Substitutions in a nanobody designed against interleukin-20

The target was interleukin-20 (isoform X2, from Amniota): MESQANDQNIDFRVLRNAGSLQDTEPSDRCCLLRHLLGLYLDRVFRNYQTSDHHTLRKISSLANSFLTIKKDLQLCHTYTTCHCGEEATEKYRQILSHFEQLEPQAAAVKVLGELDILLRWMKETEQG

The starting nanobody, numbered sequentially along the chain: QVQLVESGGGLVQPGGSLRLSCAASRSGSFIRAMGWYRQAPGKERESVASHRVSGSTNYADSVKGRFTISRDNAKNTVYLQMNSLKPEDTAVYYCTTTGLLTRERSWGQGTQVTVSS

Backbone model:
């Protein structure tokens, strides 16, 4: 009989299960980051339901910050290369596929819980 | 970490001109702003000019009309054209960047500008 994987118990992490973000070539990281910011803005923050006003205020602040970063990345793409090669596109497709294996609220909770992975990757990507 | 390479400092007579340049070692895709600060002996470091990724520029009041900041995004390089230099412009000029993602500031090593007769 199969292991716990065959129990269809999907105890996995969306960003980690799509492989290491660190494996992405530096030229592709801008494009992958733009996609991930879009995922958080369009699907994670919007679908996260809570009655806790403190948490809602935090999410609003994050959303504002992510919107600003995404806009600035668009400006960089206009003036410098923000390469959207096949590696970035495929890695994002895999992340989105994992995200879509979950019910929308559960997916939002899971991916918001992985925010530290994204933030650390952003810092490391900027530092070099 | 963004590495900054400065050039163009030196000794110049009052009324003269200098052009500073600063190249960042990485793509501009992760730099929100590039600019210049300066520090004269015995004084605090002060902002001189900045150029944001949006194209917006800012200048200290003391240099408006005399200094011009420009950016070559393809080379990830910022320039400071300094005209009508005065003895009070004498300082170490530091190139600086702010990160697009973290908003953290990085500094160059500085280049000396000396304006004296």
């Amino acid at each position: 009989m199969e292991s716990q994987a065959n129990d269809q118990n999907i105890d996995f992490r969306v960003l980690r299960n799509a492989g290491s973000l660190q494996d992405t070539e530096p030229s592709d990281r801008c494009c992958l980051l733009r996609h991930l910011l879009g995922l958080y803005l369009d699907r994670v923050f919007r679908n996260y339901q809570t009655s806790d006003h403190h948490t809602l205020r935090k999410i609003s602040s994050l959303a504002n910050s992510f919107l600003t970063i995404k806009k600035d990345l668009q400006l960089c793409h206009t003036y410098t290369t923000c390469h959207c090669g096949e590696e970035a596109t495929e890695k994002y497709r895999q992340i989105l596929s994992h995200f879509e294996q979950l019910e929308p609220q559960a997916a939002a909770v899971k991916v918001l819980g992985e925010l530290d992975i994204l933030l650390r990757w952003m810092k490391e990507t900027e530092q070099g | 970490q963004v590495q900054l390479v400065e050039s163009g400092g030196g000794l110049v007579q009052p009324g003269g001109s200098l052009r500073l340049s600063c190249a960042a070692s990485r793509s501009g895709s992760f730099i929100r702003a590039m600019g210049w600060y300066r520090q004269a002996p015995g004084k605090e470091r002060e902002s001189v000019a900045s150029h944001r990724v949006s194209g917006s520029t800012n200048y200290a009041d003391s240099v408006k009309g005399r200094f011009t900041i420009s950016r070559d995004n393809a080379k990830n390089t910022v320039y400071l054209q300094m005209n009508s230099l005065k003895p009070e412009d004498t300082a170490v000029y530091y190139c600086t960047t702010t990160g697009l993602l973290t908003r953290e500031r990085s500094w160059g090593q500085g280049t000396q500008v000396t304006v004296s007769s």

All structures and binding outcomes here came from computed predictions, not measurements.

The first mutant carried F30Y in the nanobody's CDR1 loop, where Phe30 rested against the target's Cys30, Leu73 and Thr125. Following F30Y, predicted binding was enhanced, and this became the baseline, the best design so far. Tyr30 kept Leu73 and Thr125 and exchanged Cys30 for Glu126, while the binder's Leu101 also reached Thr125. A ring with a polar tip may suit this partly greasy, partly polar patch.

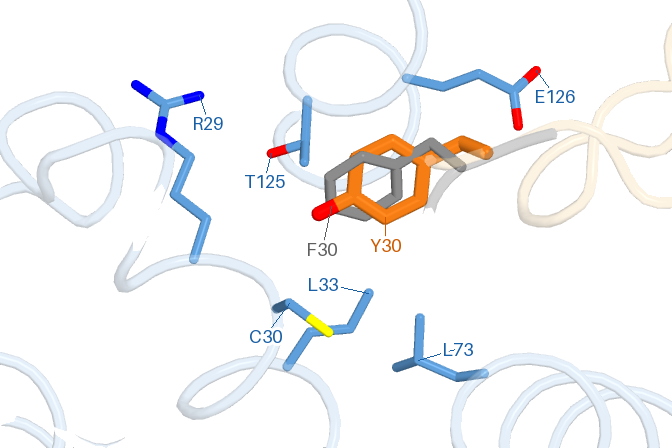
F30Y near the target's Cys30, Leu73, Thr125 and Glu126, with the old side chain gray, the new one orange and target residues blue. Each close-up shows one of several predicted models, with close polar atoms joined by dashes; the description keeps to bonds found in a majority of the models.

Next door, S29G removed a side chain that touched the target's Thr80. Predicted affinity improved over the baseline, and the substitution was kept. Gly29 hydrogen-bonded through its backbone to the target's Thr78, and the binder's Gly28 gained a backbone-to-backbone hydrogen bond with Glu126. Glycine's flexibility probably let the loop settle against the target.

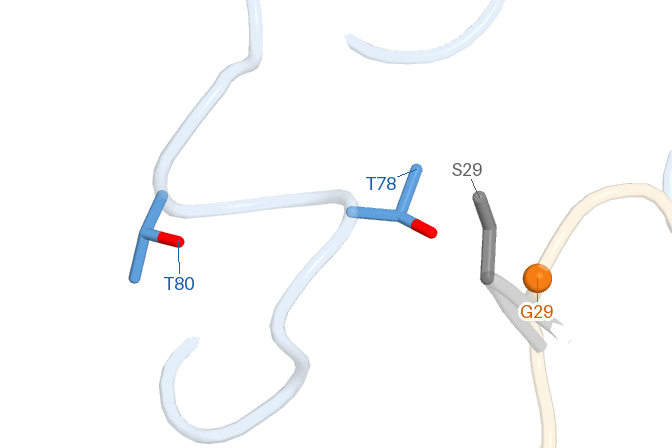
S29G with the target's Thr78 and Thr80.

S27T, R32Y and R105E came together. In CDR1, Ser27 grazed the target's Glu126, Gln127 and Gly128, and Arg32 formed a salt bridge with Asp72; Arg105 in CDR3 had no lasting contact. The mutant was predicted to be roughly affinity-neutral, so the baseline stayed. Thr27 and Glu105 behaved like their predecessors, Tyr32 lay against Asp72, and the binder's Val53 traded Asp72 for Tyr79. That salt bridge seemed replaceable, at least in this combination.

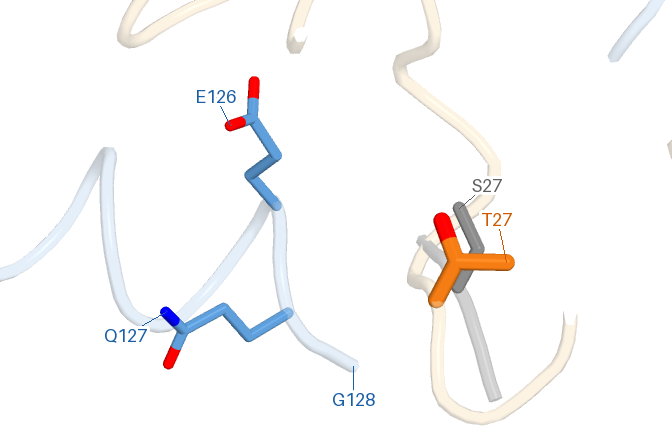
S27T with the target's Glu126, Gln127 and Gly128.

CDR1 was then changed by G28Y, Y30E and R32H. Gly28 had bonded to the target's Glu126 backbone, Tyr30 had touched Leu73, Thr78, Thr125 and Glu126, and Arg32 had paired with Asp72. What followed for predicted binding was severe impairment. Tyr28 found no stable partner, Glu30 only brushed Glu126, and His32 only brushed Asp72. An acid at position 30 was plausibly a poor match for this acidic surface, though all three positions lost their hold.

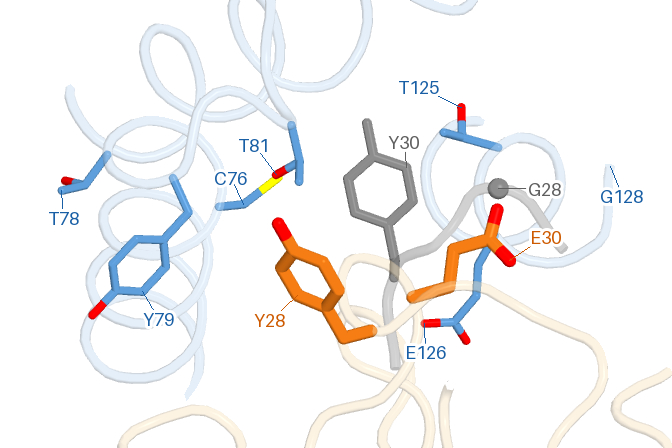
Y30E and G28Y near the target's Thr78, Thr125 and Glu126.

The next mutant combined G28L, G99L and R103S. Besides Gly28's backbone bond, these involved two CDR3 contacts: Gly99's light touch on the target's Glu126 and Arg103's salt bridge to Asp72. Predicted binding was greatly reduced. Leu99 leaned on Glu126, but Leu28 and Ser103 made no lasting contact, and the binder's Leu100 exchanged Cys76 for Ile69. The added packing apparently could not replace the lost polar links.

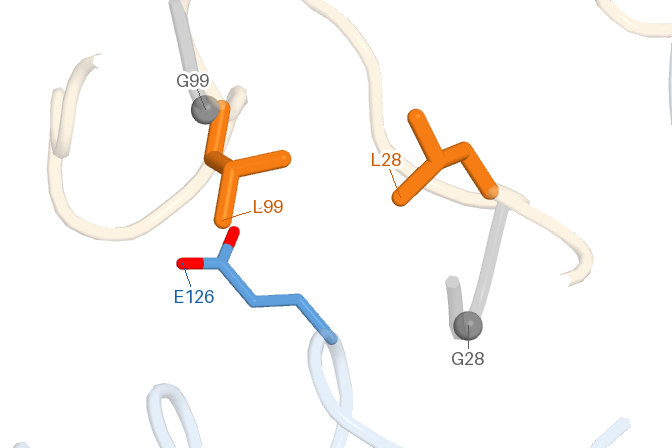
G28L and G99L near the target's Glu126, with the old binder laid onto the new pose.

Y30F restored the original residue in place of the tyrosine touching the target's Leu73, Thr78, Thr125 and Glu126. Predicted affinity declined steeply from the baseline. Phe30 regained Cys30 and lost Thr78 but kept the rest. So modest a change in contacts did not explain the size of the drop, though both comparisons at this position favored having the hydroxyl.

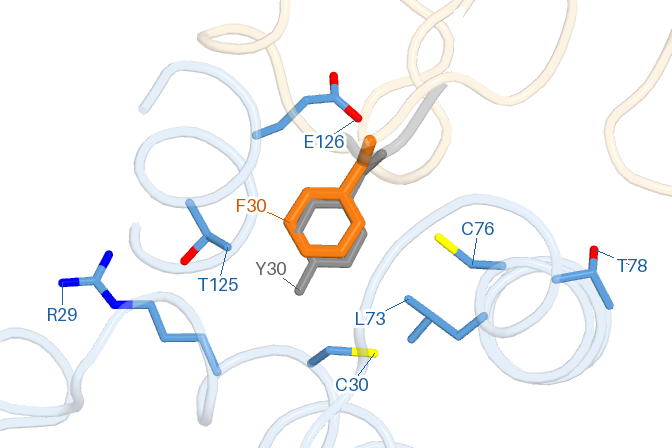
Y30F among the target's Cys30, Leu73, Thr78, Thr125 and Glu126.

G28T and Y30M revisited the same glycine and tyrosine, alongside T102W in CDR3. Thr102 had nestled against the target's Lys123 and Glu126, hydrogen-bonding to the latter through both backbone and side chain. The mutant was classed as strongly affinity-reducing in the prediction. No reliable bound arrangement emerged, so there were no new contacts to read. Tryptophan may have been too bulky for the threonine's place, but its effect could not be separated from the others.

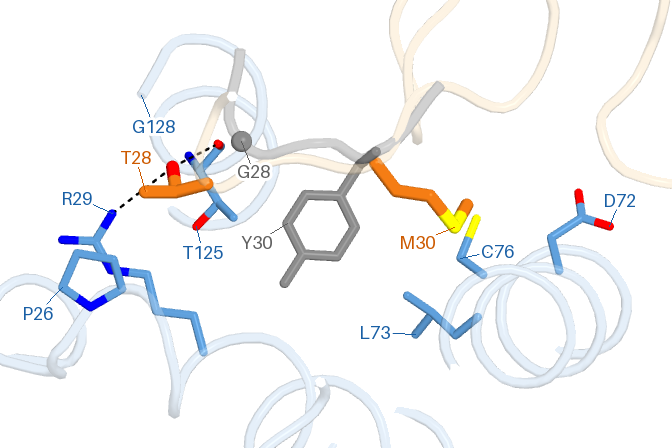
Y30M and G28T near the target's Leu73, Cys76, Thr125 and Gly128.

The binder was next changed by Y30V, T102H and R103M, replacing the ring on the target's Leu73, the threonine bonded to Glu126 and an arginine paired with Asp72. The predicted result was a major impairment, and the complex again could not be modelled with confidence. Giving up aromatic packing, a hydroxyl and a charge together probably removed too much support.

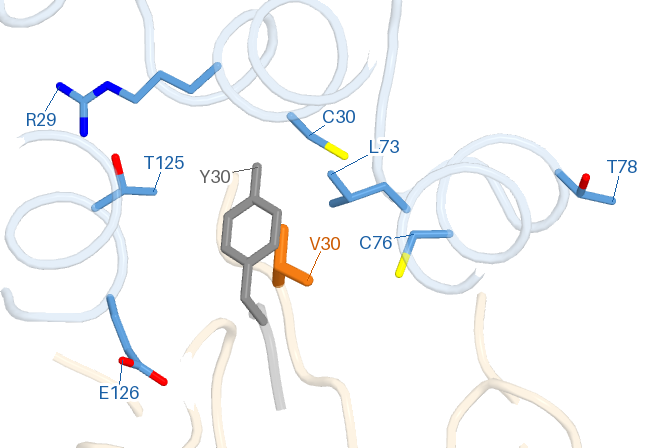
Y30V near the target's Leu73, Thr78, Thr125 and Glu126.

Y30R, R32P and V53P altered the CDR1 tyrosine, Arg32's salt bridge, and a CDR2 valine that sat against the target's Asp72, Leu75 and Cys76. Following these substitutions, predicted binding was sharply reduced, with no trustworthy placement of the nanobody. Proline restricts the backbone and lacks an amide hydrogen, so the loops may have been distorted, although the tyrosine's loss could also have been responsible.

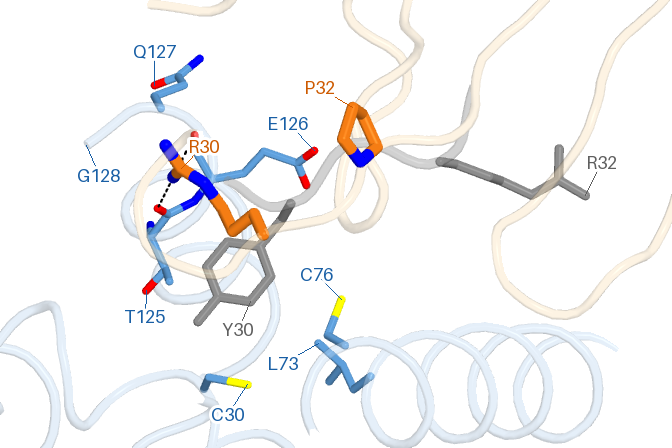
Y30R and R32P near the target's Cys30, Leu73, Cys76 and Glu126.

Y30F and R32Y were then joined by E104R, at a CDR3 glutamate that formed a salt bridge with the target's Lys123. Predicted affinity fell far below the baseline. Phe30 touched Cys30, Leu73 and Thr125, Tyr32 lay on Asp72, and Arg104 merely skimmed Gln127. The binder's Gly28 also lost its backbone bond. Reversing a charge beside lysine was likely unhelpful, but Y30F had already been costly alone.

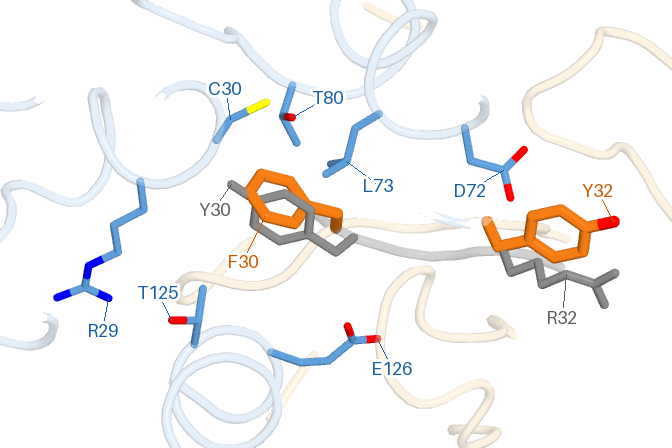
Y30F and R32Y near the target's Cys30, Asp72, Leu73 and Thr125.

R26H, R32N and G99K replaced a CDR1 arginine grazing the target's Gln127, the arginine paired with Asp72, and the glycine near Glu126. This mutant was predicted to be markedly affinity-reducing. His26 had no steady partner and Asn32 scarcely reached Asp72. Lys99 hydrogen-bonded to the Glu126 backbone, but the binder's Gly28 lost its bond to that residue, and Tyr30 moved from Thr125 toward Cys76 and His77. The new bond may have come at the price of displacing CDR1.

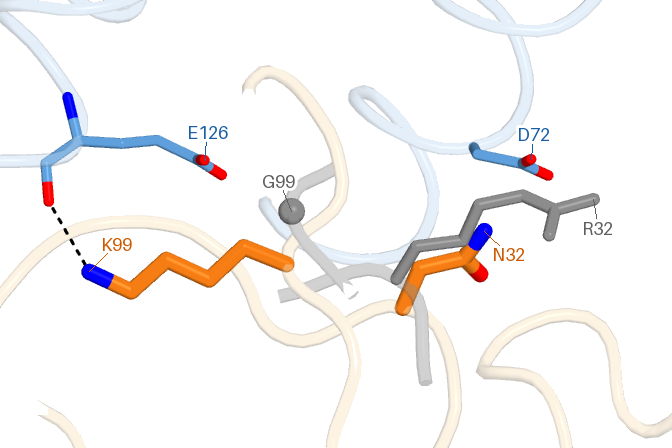
G99K and R32N with the target's Asp72 and Glu126.

S27T and R32Y returned, now with S54D in CDR2. Ser27 had brushed the target's last residues, Arg32 had paired with Asp72, and Ser54 had lightly touched Leu75. What followed for predicted binding was enhancement, and all three entered the baseline. Thr27 hydrogen-bonded to the Glu126 backbone, Tyr32 rested on Asp72, Asp54 stayed marginal, and the binder's Leu101 picked up Leu73. The extra bond may have helped, but the same pair had been neutral alongside R105E, so no single substitution could take the credit.

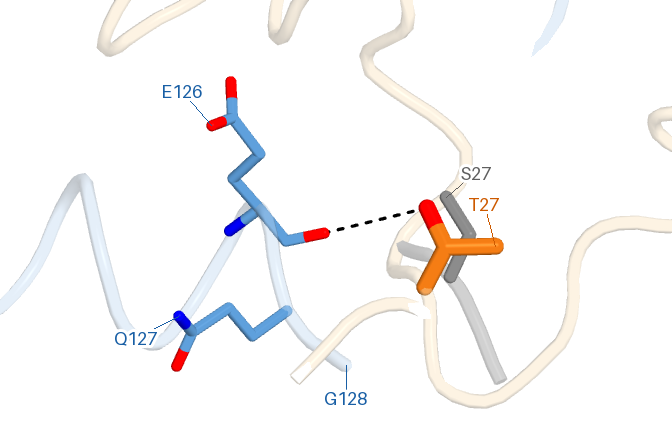
S27T beside the target's Glu126, Gln127 and Gly128.

G29W put the largest side chain on the glycine whose backbone bonded to the target's Thr78. Following G29W, predicted binding was heavily reduced. Trp29 hydrogen-bonded to the target's Pro26 backbone and touched Arg29, Cys30, Leu33, Leu73 and Thr125. However, the nanobody shifted, its Thr27 and Gly28 lost their bonds to Glu126, and its Tyr30 left Leu73. The tryptophan seemed to win its contacts by evicting its neighbors.

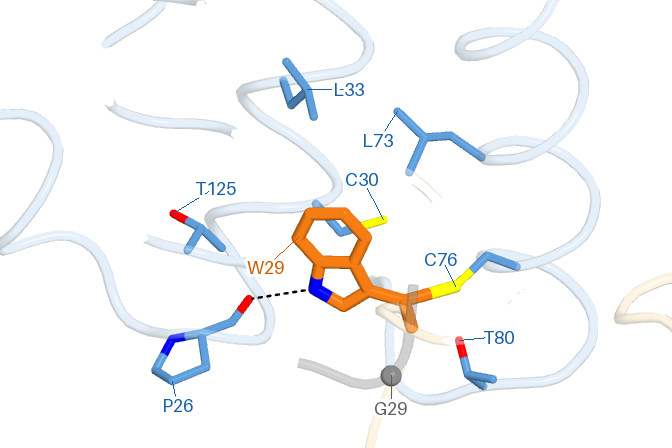
G29W near the target's Pro26, Cys30, Leu33, Leu73 and Thr125.

E104D shortened the acid paired with the target's Lys123. Predicted affinity showed no real departure from the baseline, which was retained. Asp104 kept the salt bridge, suggesting that charge mattered more here than reach.

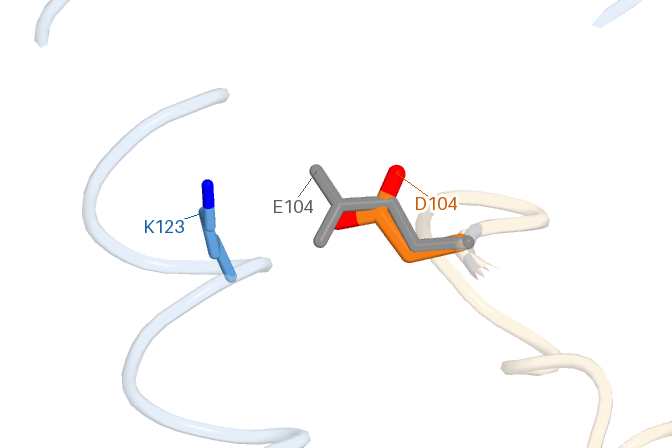
E104D with the target's Lys123.

G28R changed only the glycine bonded to the target's Glu126 backbone. The predicted classification was affinity-reducing. Arg28 touched the target's Pro26 and Gly128, but the hydrogen bonds from binder positions 27, 28 and 29 all disappeared. This stretch probably needed a shape that glycine adopts most easily, consistent with the earlier mutants carrying tyrosine, leucine or threonine here.

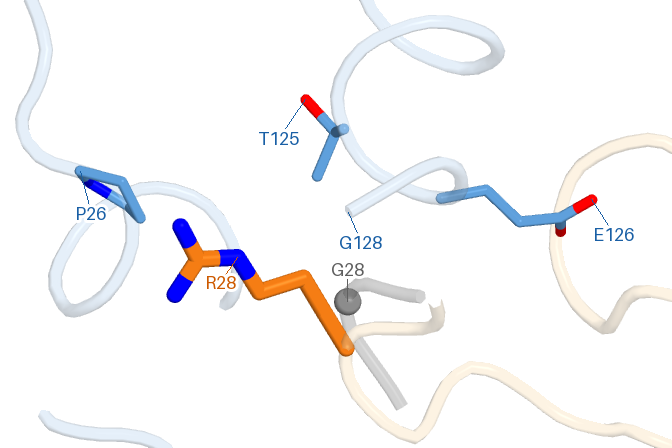
G28R near the target's Pro26, Glu126 and Gly128.

In CDR3, L101V shortened a leucine that sat among the target's Leu33, Leu73, Met122 and Glu126, with a backbone bond to the glutamate. The predicted consequence was severe impairment, and no dependable complex was obtained. Valine, which branches closer to the backbone, probably could not reach far enough into this hydrophobic patch between helices.

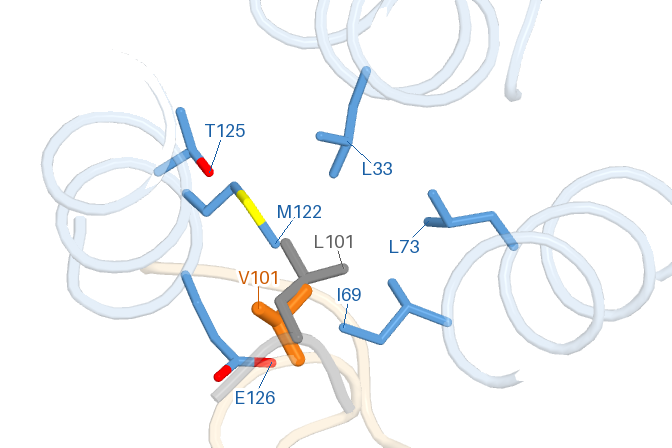
L101V among the target's Leu33, Leu73, Met122 and Glu126.

G99P replaced the CDR3 glycine that made only glancing contact with the target's Glu126. Following G99P, predicted binding was drastically reduced, and the nanobody's position became uncertain. Proline may have bent the adjoining residues, 100 to 102, out of the shape that let their backbone bond to Glu126.

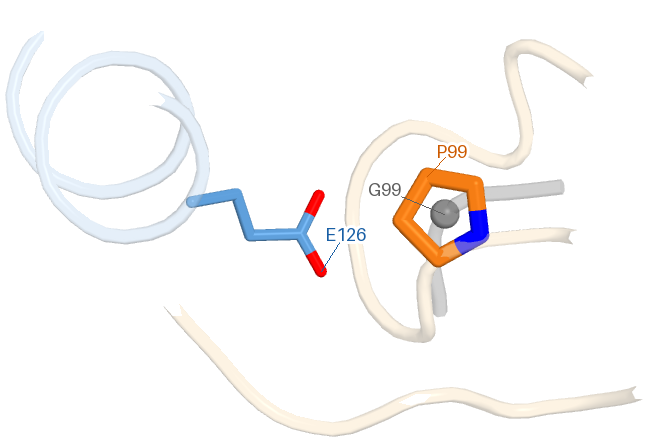
G99P beside the target's Glu126.

The best design carried S27T, S29G, F30Y, R32Y and S54D. Its interface was modelled with confidence, and it was predicted to bind far better than the start: QVQLVESGGGLVQPGGSLRLSCAASRTGGYIYAMGWYRQAPGKERESVASHRVDGSTNYADSVKGRFTISRDNAKNTVYLQMNSLKPEDTAVYYCTTTGLLTRERSWGQGTQVTVSS

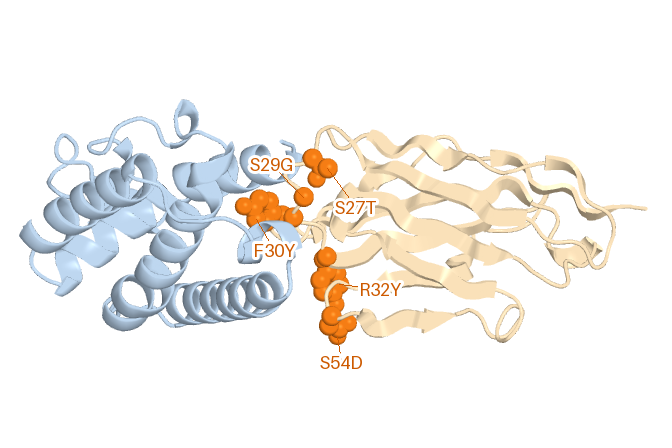
The whole final complex, with the target pale blue, the binder pale orange and the side chains that differ from the start as orange spheres.

The predictions favored a binder that surrounded the target's Glu126 with hydrogen bonds, from Thr27 and Gly28 in CDR1 and from Leu100, Leu101 and Thr102 in CDR3. They favored glycine at binder positions 28 and 29, and tyrosine at 30 against the target's Leu73, Thr78 and Thr125. Leucine at 101 suited the patch formed by Leu33, Leu73 and Met122, while Leu100 and Val53 covered the surface around Asp72 and Cys76.

Around that core, the favored design paired Arg103 with the target's Asp72 and an acid of either length at 104 with Lys123, and position 32 accepted arginine or tyrosine. Thr102, Arg103 and Val53 were only ever changed in combinations, so their individual importance was less certain. The predictions argued against bulk at 28 or 29, proline at 99, valine at 101, removing the hydroxyl at 30, and new side-chain contacts bought at the expense of backbone hydrogen bonds.